The target was an LprI family lysozyme inhibitor protein from Clostridium, possibly a single domain of it.

Target sequence: MDSKISSNNIPHNKNFINSSNKQTSKNSKKAKIFKTKKQSYLNKLNSTETTLNTRLEKKFAGTTLEMRQAAEERYIIWDKHLNQIYSDLKNTLPINAINNLKKEQIKWISNRDKEAQKKSDLFKGGSIMPIQNLMSIGNSTKKRCYELVNKYMD

Starting nanobody, numbered sequentially along the chain: QVQLVESGGGSVQAGGSLRLSCAASGNTSSIKVMGWFRQGPGKEREGVASIMAGSKNTYYTDSVKGRFTISQDNAKNTIYLQMNSLKPEDTAMYFCAGIDEWFLGISSDDDLDYWGRGTQVTVSS

This is the structural model for those sequences.
Amino acid sequence: MDSKISSNNIPHNKNFINSSNKQTSKNSKKAKIFKTKKQSYLNKLNSTETTLNTRLEKKFAGTTLEMRQAAEERYIIWDKHLNQIYSDLKNTLPINAINNLKKEQIKWISNRDKEAQKKSDLFKGGSIMPIQNLMSIGNSTKKRCYELVNKYMD
Amino acid sequence: QVQLVESGGGSVQAGGSLRLSCAASGNTSSIKVMGWFRQGPGKEREGVASIMAGSKNTYYTDSVKGRFTISQDNAKNTIYLQMNSLKPEDTAMYFCAGIDEWFLGISSDDDLDYWGRGTQVTVSS
């Protein structure tokens, strides 16, 4: 069971083509520091986490409406990152790895939704139930972004 | 690296009170929820109380409602558990725990990111 927007439309990106050439350039007399694709993504994810925590802290401590808005915005932003990561991986991995990734994502979506339902059922019948659901899927989606970057990127 | 250090455990007679403290240190800005767990003799570890950082949203397991109060001092990165009307059944090792994610209610062991070494509470009849 797919998330509504997680499976397509992340831009294609080739790993390390430029980094393999840097060691022999005309400026190679000094060692140069470069960022990997993995490190670039991790920096972006870390910056996103810091920004979201700062921006949403007061809403998470606020009314039930404010908490719902914060949980929803957080999920949407992490889902956007996941879609970008997934699309990049589909455009750079060999076909056997793409097939494995698709199976992983289907299972991951099912497990995410089951976990969110389990956690939100503790509040069945109240306004807190959908907020806990959104918090859970947002948390899982953030975690998945890091998992895919760490597992599949160099 | 986050460290959680509990204090305030001890022995008390039934009907008495104790106040536990848990100080968090290190990279604590990531902690969204803190709480207390306990493990009695021969029992599984269970959640007792939790509080979402910077919030008045608190949660308690049923057996302690009305007797225990969780609170926080954000300036000191510390949470407290005021335990009143203690019963022999409250005898347990009490653990402070923390979670890096937004969460409502009392979490399961699987959701915890950090834990302290625990402090013993013994309630004699």

All structures and effects on binding described here were computed, not measured.

## Round 1: Tyr59Leu

Tyr59Leu, in the binder's CDR2, was expected to reduce affinity sharply. Tyr59 had rested against target Phe123. Leucine kept that contact and added Ile128, but binder Leu104 lost Phe123 and binder Trp102 lost Met135. The aromatic ring may have helped organize the surrounding packing, and it was retained.

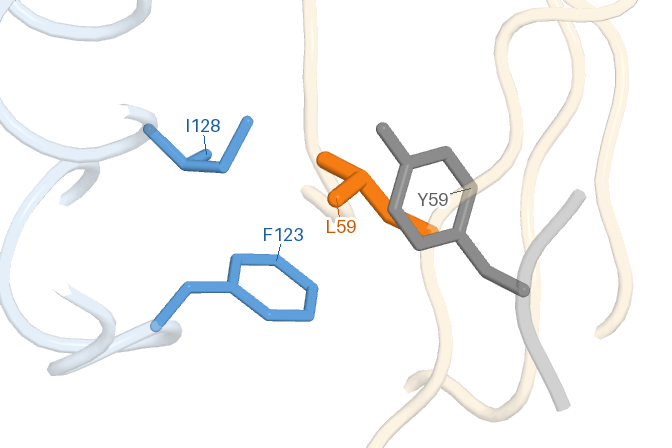
Tyr59Leu, with the old side chain in gray, the new one in orange, and target Phe123 and Ile128 in blue. Throughout, dashed lines are the polar contacts of just the one model drawn; the text goes by what most predictions agree on, which may be fewer bonds.

## Round 2: Trp102Phe/Phe103Leu

In CDR3, Trp102Phe/Phe103Leu was expected to reduce affinity greatly. Trp102 had lain against target Phe60, Arg74 and Met135, with a backbone hydrogen bond to Asn139, while Phe103 met Lys119 and Gln132. The variant could not be placed reliably, and this round alone could not show which smaller side chain was responsible.

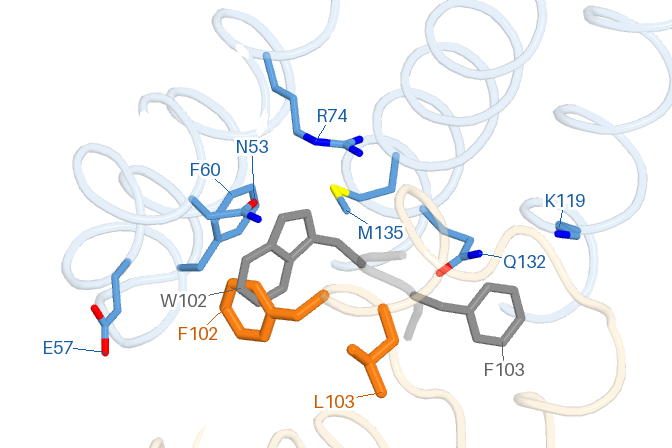
Trp102Phe/Phe103Leu, with target residues including Phe60, Arg74, Lys119 and Gln132.

## Round 3: Ser55Glu/Phe103Gln

A large reduction in affinity was expected from Ser55Glu/Phe103Gln. The pair put a charge where CDR2 had touched target Ala61, and a polar amide where the phenyl ring had covered target Lys119 and Gln132. Either could have been costly to bury, but no dependable binding geometry emerged.

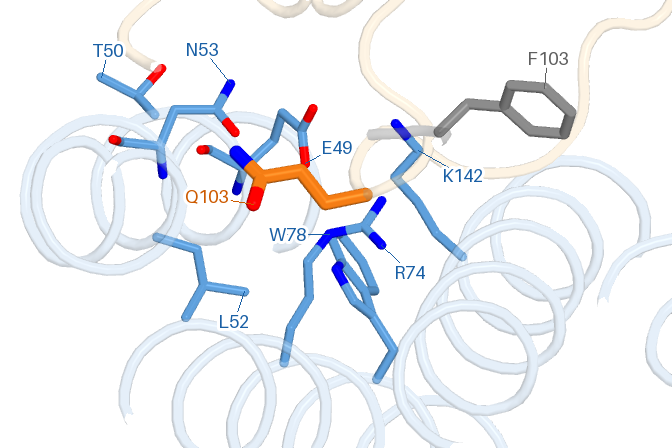
Phe103Gln, with the variant overlaid on the earlier pose and target residues including Asn53, Arg74 and Trp78.

## Round 4: Ser55Ala

The single CDR2 mutation Ser55Ala was expected to reduce affinity. Alanine touched target Ala61 just as serine had, so the contacts did not explain why losing the hydroxyl mattered.

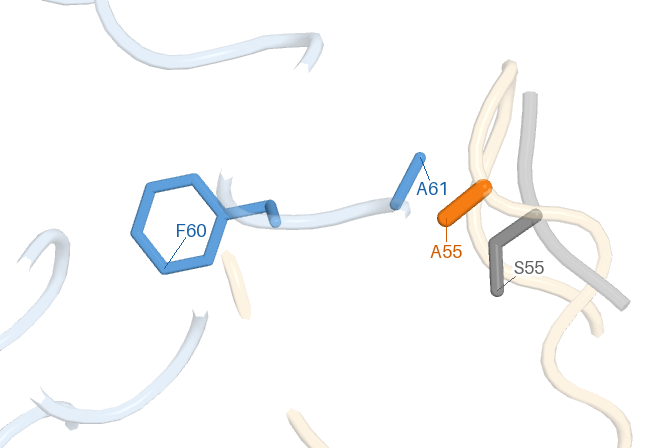
Ser55Ala beside target Phe60 and Ala61.

## Round 5: Glu101Pro/Trp102Phe

Glu101Pro/Trp102Phe was expected to reduce affinity severely. Binder Glu101 had leaned on target Asn139, which also hydrogen-bonded to the backbone of Trp102. Proline could have distorted this stretch of CDR3, and phenylalanine offered less surface than the indole, but the modelled complex was too uncertain to confirm either idea.

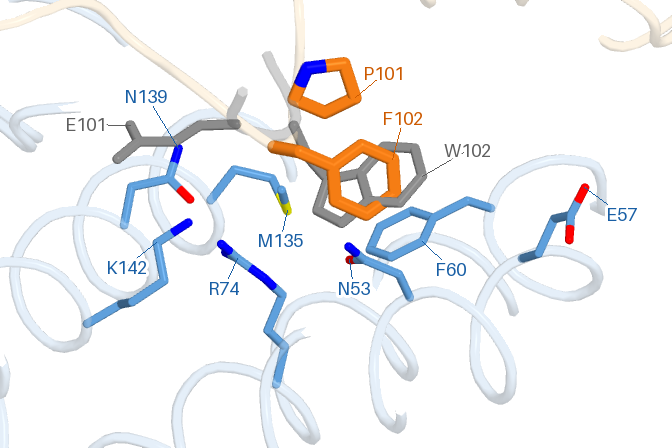
Glu101Pro/Trp102Phe, with target residues including Phe60, Arg74 and Asn139.

## Round 6: Glu101Ser/Leu104Ala

Shortening two CDR3 side chains with Glu101Ser/Leu104Ala was expected to reduce affinity greatly. Leu104 had occupied a hydrophobic patch formed by target Phe123, Ile128, Ile131 and Met135, which a methyl group would hardly fill. That was a plausible cause, although the variant had no reliable pose and serine might also have lost the contact with target Asn139.

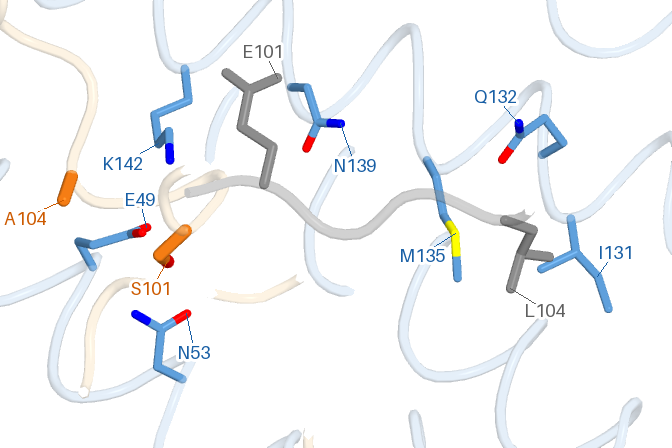
Glu101Ser/Leu104Ala overlaid on the earlier pose, with target residues including Ile131, Met135 and Asn139.

## Round 7: Asp111Ser

Asp111Ser, late in CDR3, was expected to reduce affinity. The aspartate had formed a salt bridge with target Lys119 while sitting near the like-charged Glu115. Serine made no lasting contact, and the bridge from binder Lys32 to target Glu49 also disappeared. The lost attraction apparently outweighed any relief from repulsion.

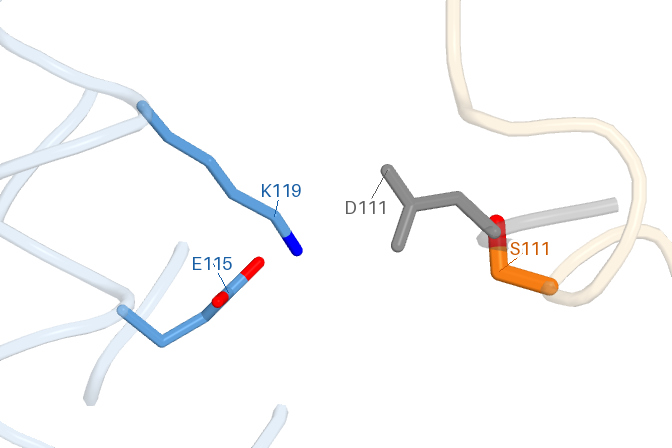
Asp111Ser with target Glu115 and Lys119.

## Round 8: Glu101Ser/Trp102Tyr

With Glu101Ser/Trp102Tyr, affinity was expected to be much reduced. The original pair had engaged target Phe60, Arg74, Met135 and Asn139, whereas the variant found no convincing position. A phenol may have been a poor substitute for the broader indole, though its effect could not be separated from that of the missing carboxylate.

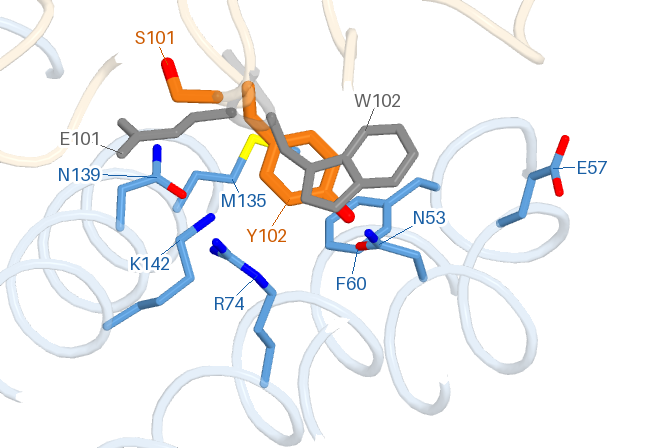
Glu101Ser/Trp102Tyr superimposed on the earlier pose, with target residues including Phe60, Arg74 and Lys142.

## Round 9: Lys32Tyr

In CDR1, Lys32Tyr was expected to reduce affinity sharply. Lysine had paired with target Glu49 and lain against Asn53. A rigid, neutral ring probably suited this polar spot less than a flexible cation, although its own contacts could not be established. The starting nanobody remained the best design so far.

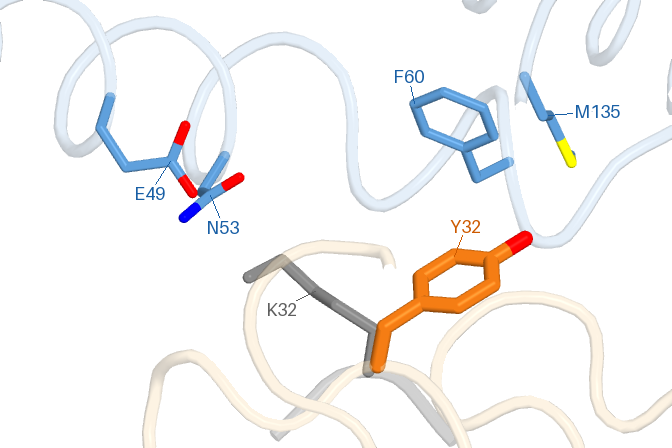
Lys32Tyr overlaid on the earlier pose, with target Glu49, Asn53, Phe60 and Met135.

## Round 10: Phe103Leu

On its own, Phe103Leu was expected to enhance affinity. Leucine kept the contacts with target Lys119 and Gln132 and added Met135 and Ser136, suggesting that a branched aliphatic group fitted this helical surface better than a flat ring. The binder shifted, bringing its Met52 against target Met67 and Met135 and letting Trp102 hydrogen-bond to target Asn53. In exchange, Lys32 gave up its salt bridge and Leu104 lost target Ile131 and Met135.

This became the best design so far. It also pointed to Trp102Phe as the damaging mutation in round 2, since nothing else distinguished the two variants.

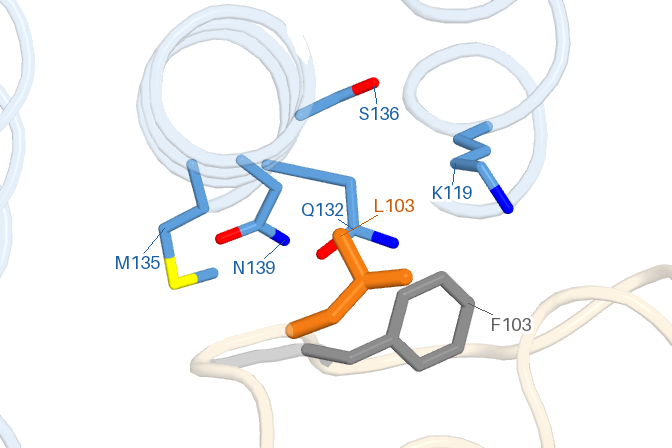
Phe103Leu with target Lys119, Gln132, Met135, Ser136 and Asn139.

## Round 11: Trp102Ser/Gly105Arg

Added to the Leu103 design, Trp102Ser/Gly105Arg was expected to reduce affinity greatly. Serine removed the indole that had met target Asn53, Glu57, Phe60 and Arg74. Arginine added bulk and charge where the glycine backbone had hydrogen-bonded to target Gln132. Either change might explain why no trustworthy complex was obtained.

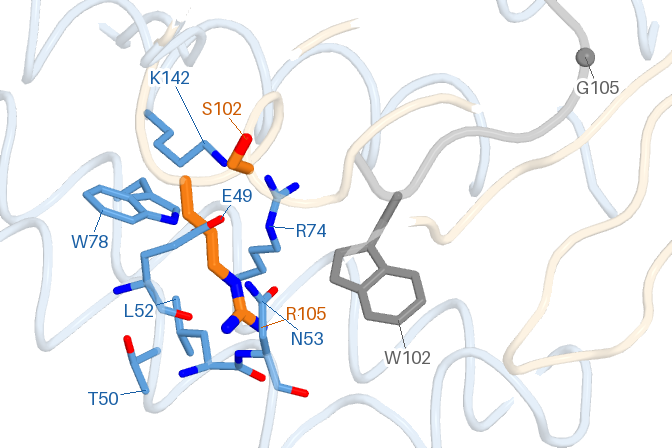
Trp102Ser/Gly105Arg laid over the earlier pose, with target residues including Asn53, Arg74 and Trp78.

## Round 12: Ser55Gly/Leu103Phe

Ser55Gly/Leu103Phe was expected to reduce affinity by a wide margin. Glycine let go of target Ala61, and the restored phenylalanine lost Met135 and Ser136. The binder shifted, reversing the contact changes of round 10. This fitted a preference for leucine at 103, though a more flexible CDR2 may have contributed.

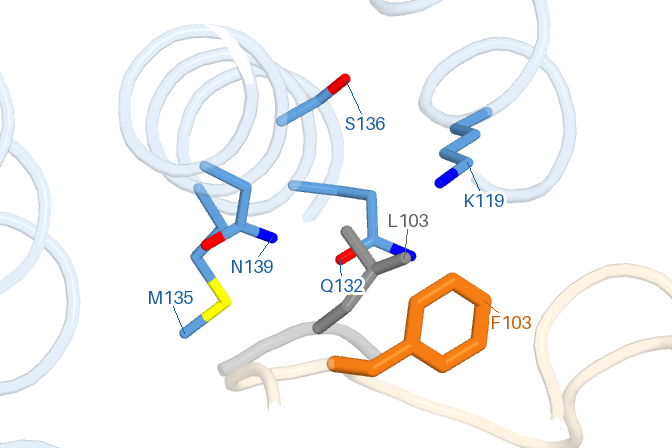
Leu103Phe with target residues including Lys119, Gln132, Met135 and Ser136.

## Round 13: Thr28Ile/Lys32Arg

The CDR1 pair Thr28Ile/Lys32Arg was expected to enhance affinity. Local contacts did not explain this: position 28 had no stable partner before or after, and arginine, like lysine, only grazed target Asn53. Farther away, binder Leu104 gained target Met67, Ile128 and Ile131, while binder Met52 lost Met67 and Asp111 lost its bridge to Lys119. Better seating of Leu104 may have helped, but neither mutation could be credited alone. Both joined Leu103 in the best design so far.

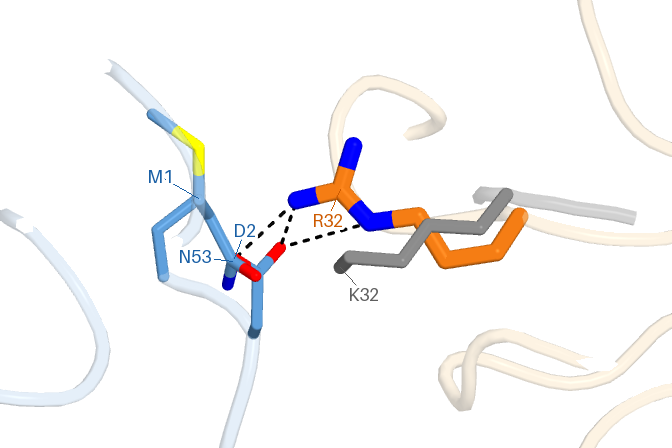
Lys32Arg with target Met1, Asp2 and Asn53.

## Round 14: Gly105Leu

Affinity was expected to be reduced by Gly105Leu in CDR3. Leucine preserved the backbone hydrogen bond to target Gln132 and reached Leu122 and Phe123. However, the binder moved, and its Tyr59, Leu103 and Leu104 lost target Leu122, Lys119 and Met67, respectively. The new side chain seemed to gain contacts at its neighbours' expense, and glycine stayed.

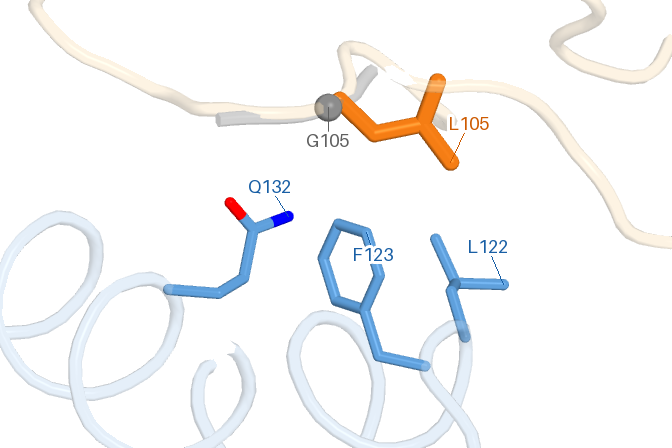
Gly105Leu with target Leu122, Phe123 and Gln132.

## Round 15: Ile106Leu

Ile106Leu was expected to leave affinity essentially unchanged. Both isomers merely brushed target Leu122, consistent with a peripheral CDR3 position. Binder Leu104 lost several hydrophobic contacts, perhaps offset by a new hydrogen bond from binder Asn57 to the backbone of target Gly62. The mutation was not carried forward.

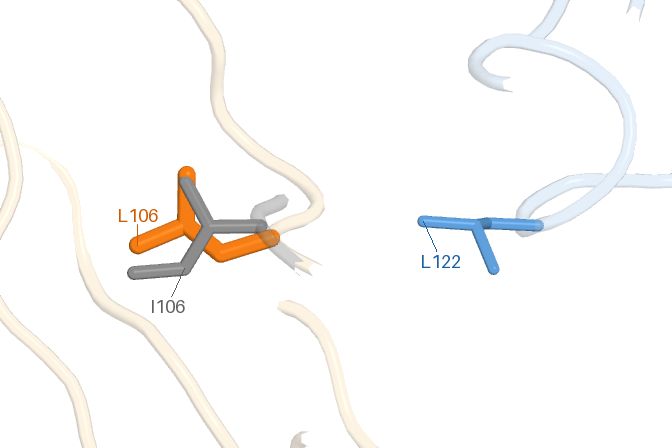
Ile106Leu beside target Leu122.

## Round 16: Gly54Ser

In CDR2, Gly54Ser was expected to enhance affinity. Glycine had scarcely reached target Ala61, whereas serine sat against it and hydrogen-bonded to the backbone of Phe60. Binder Ser55 took over target Met67 from binder Asn57, and Leu103 lost target Lys119. A small hydroxyl side chain probably anchored the loop without crowding it. This became the best design so far.

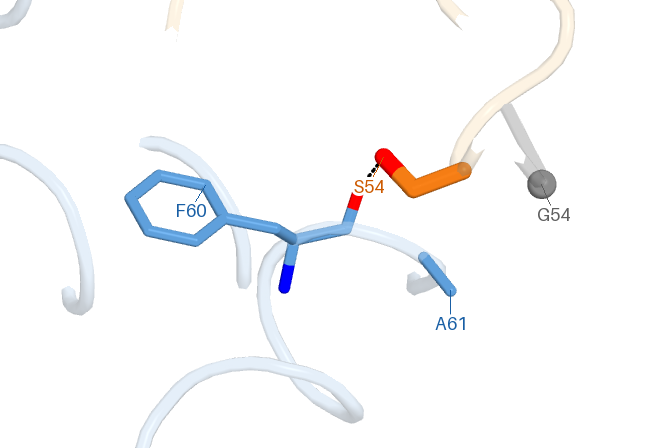
Gly54Ser beside target Phe60 and Ala61.

## Round 17: Ser54Glu/Tyr59Phe

Ser54Glu/Tyr59Phe was expected to reduce affinity sharply. Glutamate still touched target Ala61, but lost the hydrogen bond to Phe60 and brought its charge close to target Glu57. The binder shifted, and Trp102 lost its bond to target Asn53. Phe59 kept the tyrosine's contacts with target Leu122 and Phe123, making glutamate the likelier cause, although the two were not tested separately.

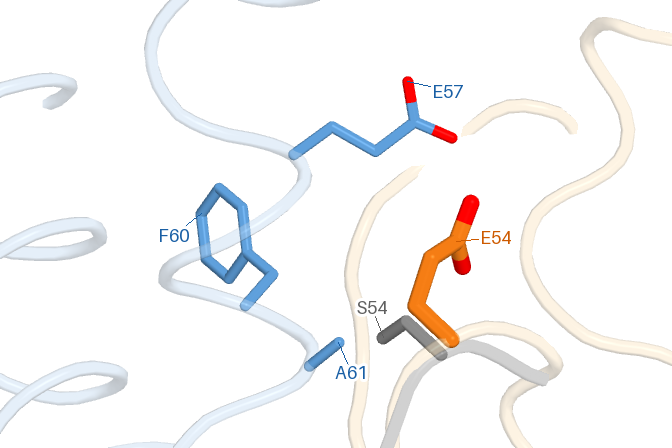
Ser54Glu with target Glu57, Phe60 and Ala61.

## The final design

The best design overall came from round 16 and carried Thr28Ile/Lys32Arg/Gly54Ser/Phe103Leu. Together, these mutations were expected to enhance affinity greatly over the start, and the interface was predicted with confidence.

Final sequence: QVQLVESGGGSVQAGGSLRLSCAASGNISSIRVMGWFRQGPGKEREGVASIMASSKNTYYTDSVKGRFTISQDNAKNTIYLQMNSLKPEDTAMYFCAGIDEWLLGISSDDDLDYWGRGTQVTVSS

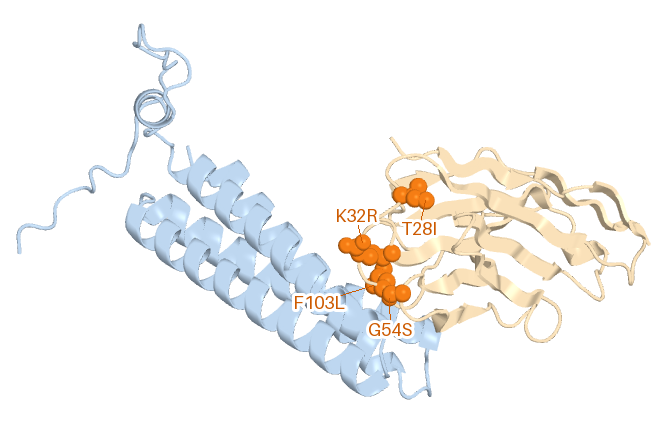
The whole final complex, with the target in pale blue, the binder in pale orange and the mutated side chains as orange spheres.

## What the predictions favored

The predictions favored a hydrophobic CDR3 core laid against the target's helices. Position 102 called for tryptophan, which covered target Phe60 and Arg74 and hydrogen-bonded to Asn53 and Asn139. Leucine was preferred to phenylalanine at 103, Leu104 filled the patch around target Met67, Phe123, Ile128, Ile131 and Met135, and 105 did best as glycine. Acidic binder residues flanked this core in the final model, Glu101 pairing with target Arg74 and Lys142, and Asp110 with Lys119. Aspartate was also preferred to serine at 111.

In CDR2, the favored residues were serines at 54 and 55, the former bonding to the target backbone, and tyrosine at 59 against target Leu122 and Phe123. In CDR1, position 32 appeared to suit a flexible, positive side chain.

The predictions argued against shrinking Trp102, enlarging Gly105, replacing Tyr59 with leucine or putting tyrosine at 32. More tentatively, since the evidence came from paired mutations, they disfavored trimming Glu101 or Leu104 and placing acids at 54 or 55.